# Antibody Fv variants against a putative pterin-4-alpha-carbinolamine dehydratase

Our target was a putative pterin-4-alpha-carbinolamine dehydratase from Pseudomonadota.

Target sequence: MIVDGLNIENEIPLWVLEGKTIQREFVFKNFKQAFEFMTLCAGYAEEIDHHPDWSNSWNKVSVSLSTHSAGALTKLDIQLAKAMDAFASQVSPN

Starting Fv, numbered sequentially along each chain: VH: QITLKESGPTLVKPTQTLTLTCTFSGFSSTKLAPNVSWIRQPPGKALEWLALIGYNDTKLNNPSLKSRLTVTKDTSKNQVVLTMTNMDPVDTATYYCARDLGFIPGDYWGQGTLVTVSS VL: DIQMTQSPSSLSTSVGDRVTITCRASQGISKKLAWYQQKPGKAPKLLIYEATTLESGVASRFSGSGSGTDFTFTISSLQPEDVATYFCQQGLNNISTFGQGTKLEIK

Nothing here was measured at the bench; the structures and binding outcomes all came from a model.

## CDR-H1 and CDR-L2

Step 1 paired VH L32Y with VL T53S. The leucine, in CDR-H1, lay against target E36, T39 and L40. The threonine, in CDR-L2, touched target L6 and hydrogen-bonded to target E11 and K82. Computed binding hardly moved, and the start remained our incumbent, the design to beat. The tyrosine kept only target T39 and the serine only the bond to target K82, so the contacts thinned at no evident cost.

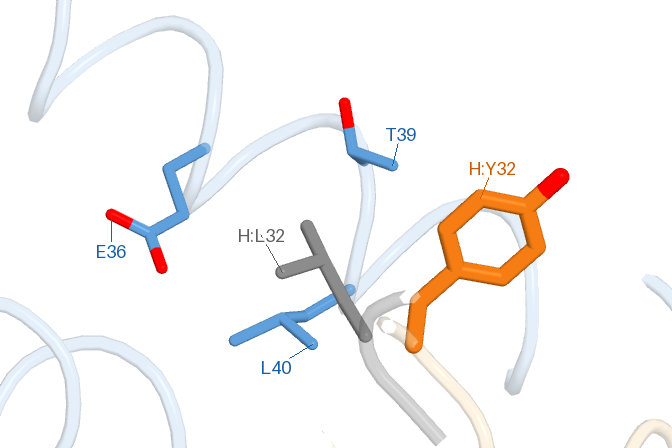
VH L32Y, with the old side chain in gray, the new one in orange, and target E36, T39 and L40 in blue. Dashes in these pictures mark polar contacts in a single prediction; the text counts only contacts that most of the models share.

Step 2, VL S56Q, replaced a CDR-L2 serine that grazed target K75. It was computed to be neutral and was not kept. The longer glutamine only brushed target K75 and Q79, probably too lightly to matter.

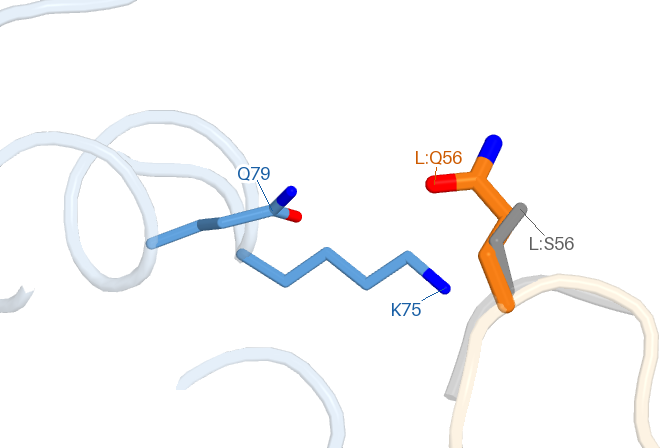
VL S56Q beside target K75 and Q79.

## The VH loops along the target's helices

Step 3 took us to CDR-H2 with VH G54W, where the glycine had no lasting contact with the target. Computed binding went up, and this became the incumbent. The tryptophan rested on target Q90, and VH N35 gained a hydrogen bond to the same glutamine. A large side chain in place of flexible glycine may have steadied the loop and its neighbors.

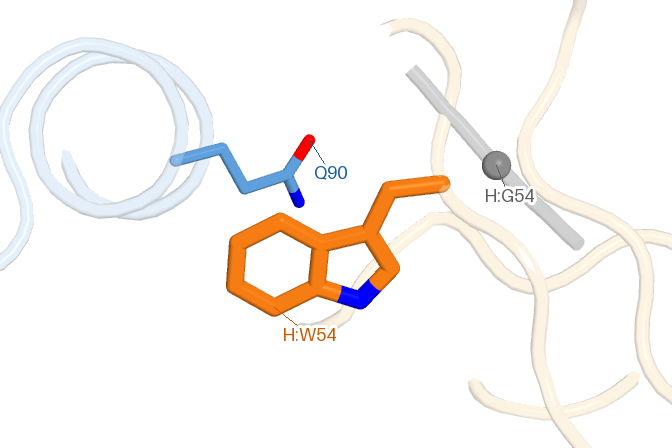
VH G54W beside target Q90.

In step 4, VH I104W enlarged a CDR-H3 isoleucine that only just reached target Y44. The variant was a far poorer predicted binder, and the model could not place it reliably on the target. Perhaps the loop had no room for so large a ring; light contact need not mean free space.

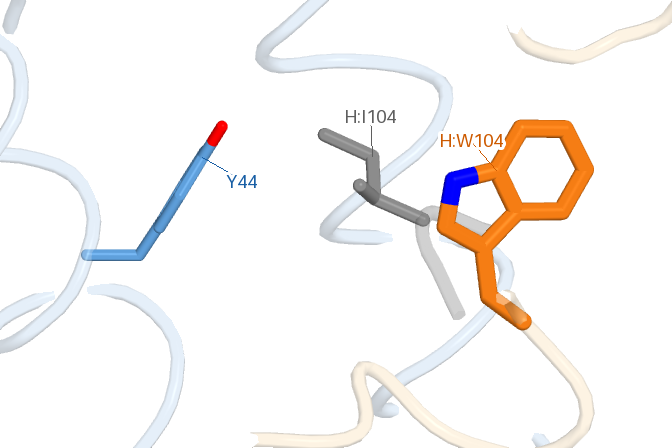
VH I104W laid onto the incumbent's pose, with target Y44.

Step 5, VH W54R, exchanged the tryptophan resting on target Q90 for arginine. Computed binding stayed about level, and the incumbent kept its tryptophan. Notice that the arginine made no steady target contact. That suggests the earlier gain owed more to having a large side chain there than to the ring's particular contact.

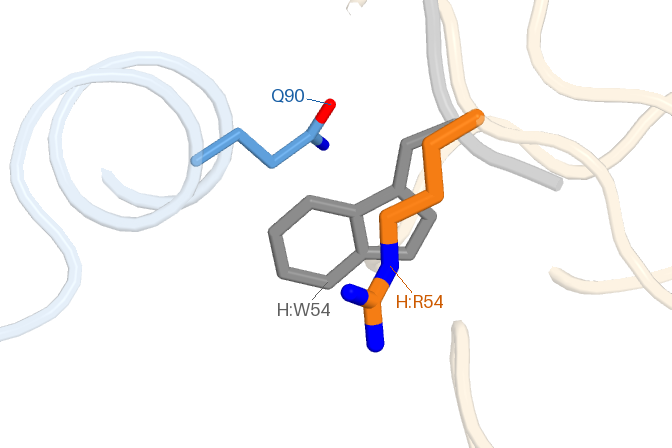
VH W54R with target Q90.

Step 6 was VH T30A, at a CDR-H1 threonine that leaned on target T39. The result was neither a better nor a poorer predicted binder, so threonine stayed. Alanine merely skimmed target T39 and G43, implying that the threonine's packing contributed little.

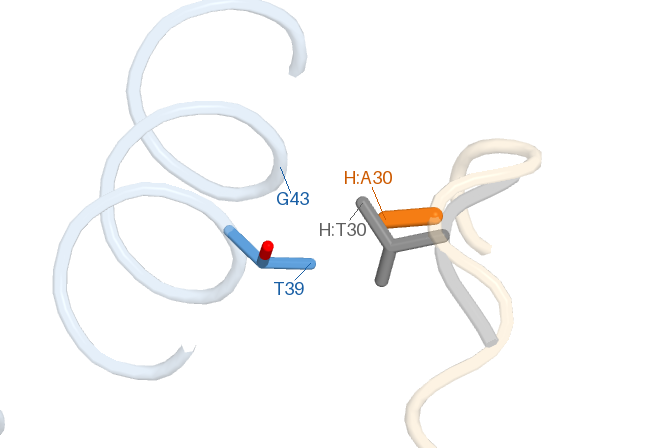
VH T30A near target T39 and G43.

Step 7, VH F103V, changed the CDR-H3 phenylalanine seated among target Y44, K82 and A83. Computed binding went down sharply, leaving no trustworthy pose to inspect. A short, branched valine presumably could not span the surface that the ring had covered.

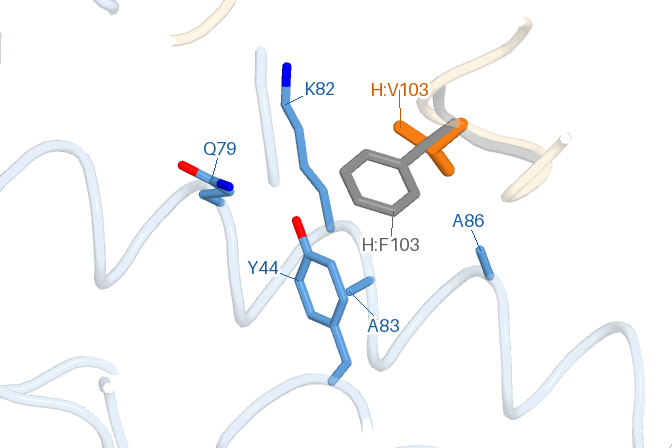
VH F103V laid onto the incumbent's pose, with target Y44, Q79, K82, A83 and A86.

Step 8 combined VH T30L, at the threonine against target T39, with VH F103D, at the ring against target Y44, K82 and A83. The pair was computed to be strongly unfavorable, and no dependable complex emerged. Putting a carboxylate where a nonpolar ring had been was the likelier cause, although the leucine was never tested alone.

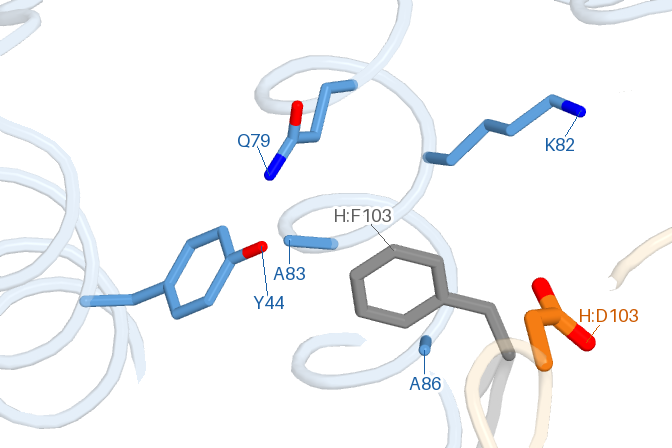
VH F103D superimposed on the incumbent's pose, with target Y44, Q79, K82, A83 and A86.

Nearby in CDR-H3, step 9 made VH L101D, at a leucine that also lay against target Y44. This was a much poorer predicted binder, with an uncertain placement. Aspartate is shorter than leucine and costly to strip of water, so it probably made a poor partner for the tyrosine ring.

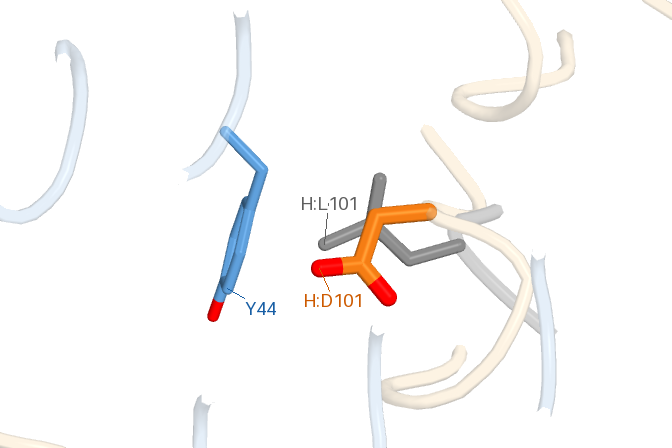
VH L101D laid onto the incumbent's pose, with target Y44.

Step 10, VH F103M, put methionine in place of the ring touching target Y44, K82 and A83. Computed binding went down steeply, and the model settled on no convincing arrangement. Being hydrophobic was apparently not enough: the site seemed to need the flat, rigid shape of phenylalanine. Our incumbent still carried only VH G54W.

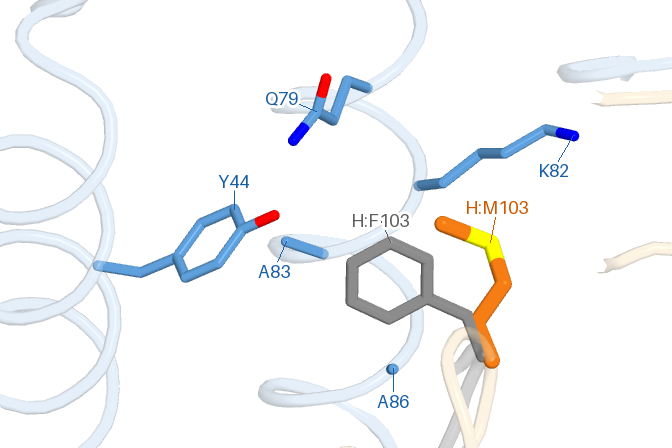
VH F103M overlaid on the incumbent's pose, with target Y44, Q79, K82, A83 and A86.

## Around target L40, K82 and Q90

Step 11 made VH L32Y by itself. In this incumbent, the leucine touched target T39 and L40. The substitution was computed to be favorable and was carried forward. Tyrosine kept both contacts and reached target E36 too, plausibly because its ring and polar tip suited this partly polar stretch of helix. In step 1 it had touched only target T39, so its fit seemed to depend on the rest of the Fv.

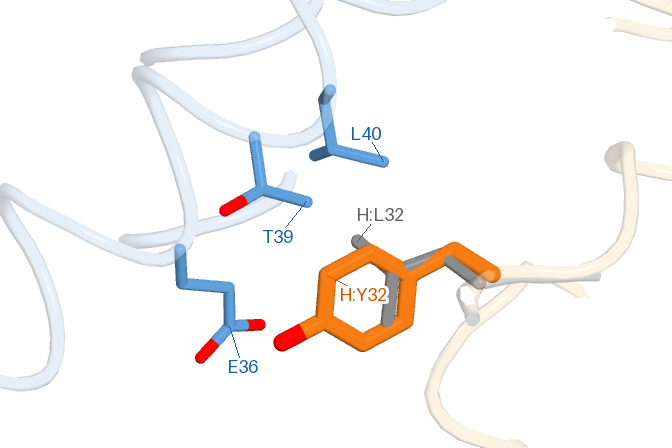
VH L32Y with target E36, T39 and L40.

Step 12 was VL T53S, at a threonine that now touched only target L6. It gave a better predicted binder and a new incumbent. Serine gave up that contact and hydrogen-bonded to target K82, perhaps because losing the methyl group let the hydroxyl turn more freely. Recall that these same two substitutions had been neutral together in step 1. The difference in background was VH G54W, though the contacts did not reveal how it mattered.

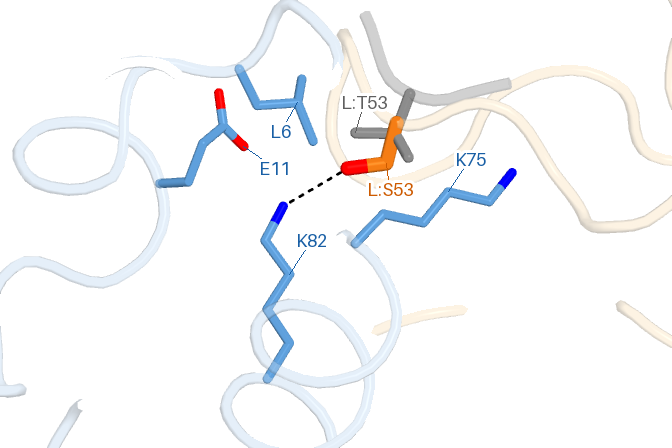
VL T53S with target L6, E11, K75 and K82.

Step 13 joined VH Y32R to VL L54H. The tyrosine covered target E36, T39 and L40, while the CDR-L2 leucine had no stable contact. Together they were computed to be highly unfavorable. Arginine held target T39 and L40 but lost target E36, and histidine found no steady partner. Elsewhere, VL E50 stopped packing against target K82, and VL T52 lost its hydrogen bond to target E11. Both loops may have suffered, so we cannot divide the blame.

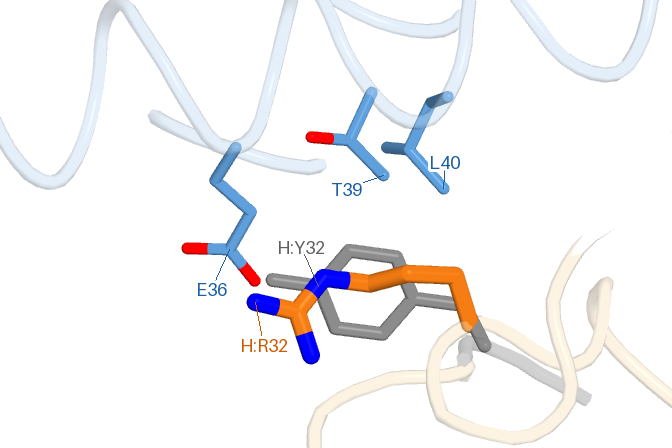
VH Y32R beside target E36, T39 and L40.

Step 14 made two CDR-H2 substitutions, VH W54T and VH N56Y. The tryptophan sat against target Q90, which the asparagine touched only lightly. Computed binding went far down, with no reliable structure for the complex. Since arginine had been tolerated at VH 54, losing the ring alone seemed an insufficient explanation. The small, branched threonine, the bulky tyrosine or both could have been responsible.

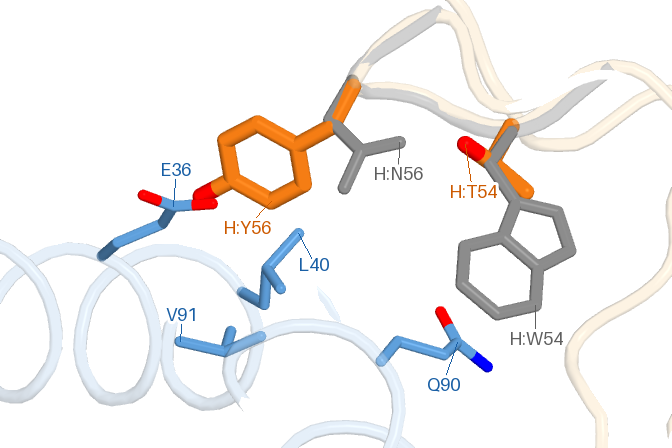
VH W54T and VH N56Y laid onto the incumbent's pose, with target E36, L40, Q90 and V91.

Step 15 paired VH L60F in CDR-H2 with VL G91S in CDR-L3. Neither old residue consistently touched the target. Computed binding went up, and both substitutions entered the incumbent. The new residues made no steady contact either, but VH N56 gained a hydrogen bond to the backbone of target Q90. An indirect adjustment of the loops was plausible, though neither substitution could be credited alone.

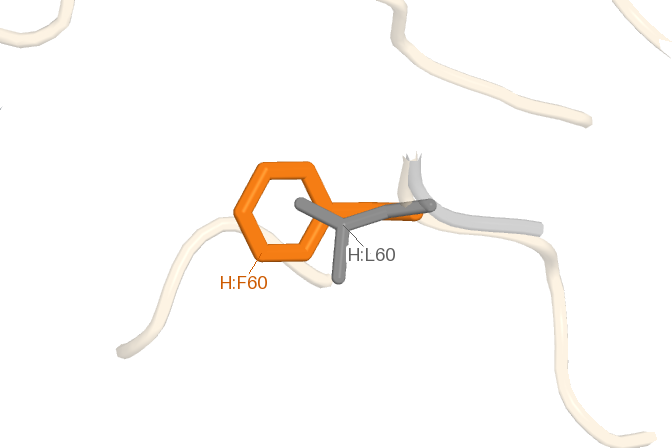
VH L60F, with no target residue near enough to be drawn.

## CDR-H3 against target E47 and Y44

Step 16, VH R99Q, replaced the arginine that formed a salt bridge with target E47. The variant was a far poorer predicted binder and could not be positioned with confidence. Glutamine can hydrogen-bond but carries no charge. With VH D107 also close to target E47, the arginine may have been offsetting repulsion between the two acids.

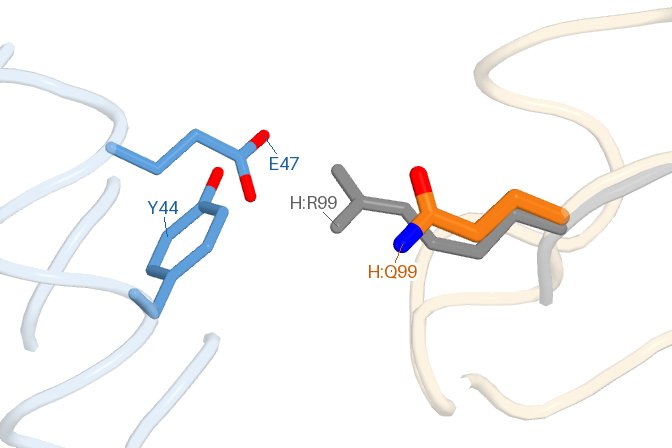
VH R99Q laid onto the incumbent's pose, with target Y44 and E47.

Step 17 was VH F103W, at the phenylalanine now touching target Y44, K82, A83 and A86. It was computed to be unfavorable, though less severely than the other substitutions there. Tryptophan kept those partners, but VH L101 lost its packing against target Y44 and F87, and VL T52 lost its bond to target E11. The larger ring seemed to fit at its neighbors' expense.

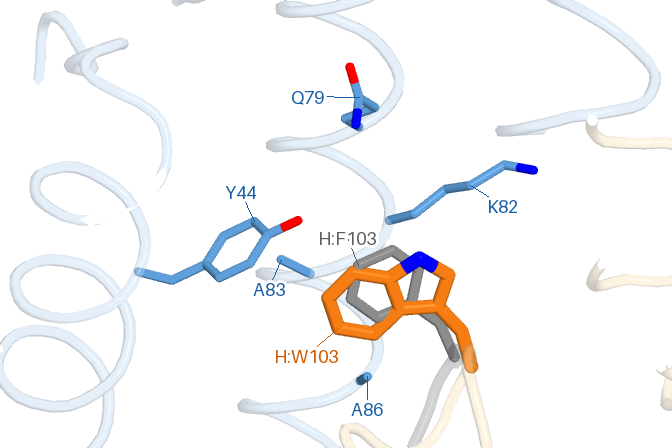
VH F103W among target Y44, Q79, K82, A83 and A86.

## The interface as a whole

The best design was therefore the incumbent from step 15, a far better predicted binder than the start. It carried VH L32Y, G54W and L60F, together with VL T53S and G91S.

Its sequence: VH: QITLKESGPTLVKPTQTLTLTCTFSGFSSTKYAPNVSWIRQPPGKALEWLALIWYNDTKFNNPSLKSRLTVTKDTSKNQVVLTMTNMDPVDTATYYCARDLGFIPGDYWGQGTLVTVSS VL: DIQMTQSPSSLSTSVGDRVTITCRASQGISKKLAWYQQKPGKAPKLLIYEATSLESGVASRFSGSGSGTDFTFTISSLQPEDVATYFCQQSLNNISTFGQGTKLEIK

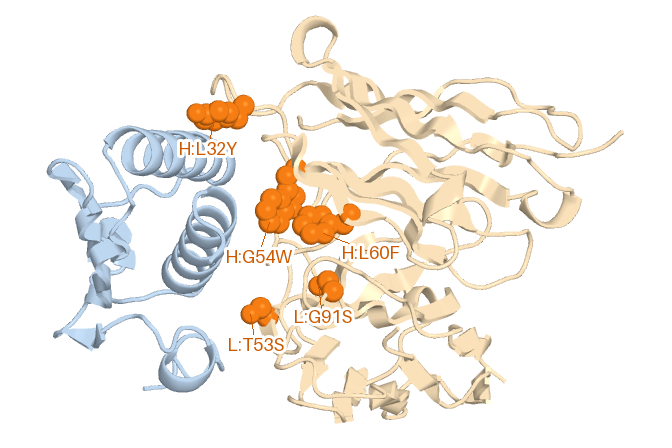
The final complex, with the target in pale blue, the binder in pale orange and the side chains that differ from the start as orange spheres.

So what did this target want from a binder? The predictions favored, above all, a closely fitted CDR-H3: phenylalanine at VH 103 against target Y44, K82, A83 and A86, nonpolar leucine at VH 101 against target Y44 and F87, and positively charged arginine at VH 99 facing target E47.

Around that core, they favored tyrosine at VH 32 across target E36, T39 and L40, and a small hydroxyl side chain at VL 53 for target K82, both in the presence of VH W54. VH 54 itself accepted a large residue, tryptophan or arginine, near target Q90. VH F60 and VL S91 helped as a pair, apparently indirectly, while VH 30 and VL 56 were indifferent to the single substitutions tried.

The predictions argued against putting acids on the nonpolar core, giving VH 103 a smaller, more flexible or larger side chain, placing tryptophan at VH 104, and removing the charge at VH 99.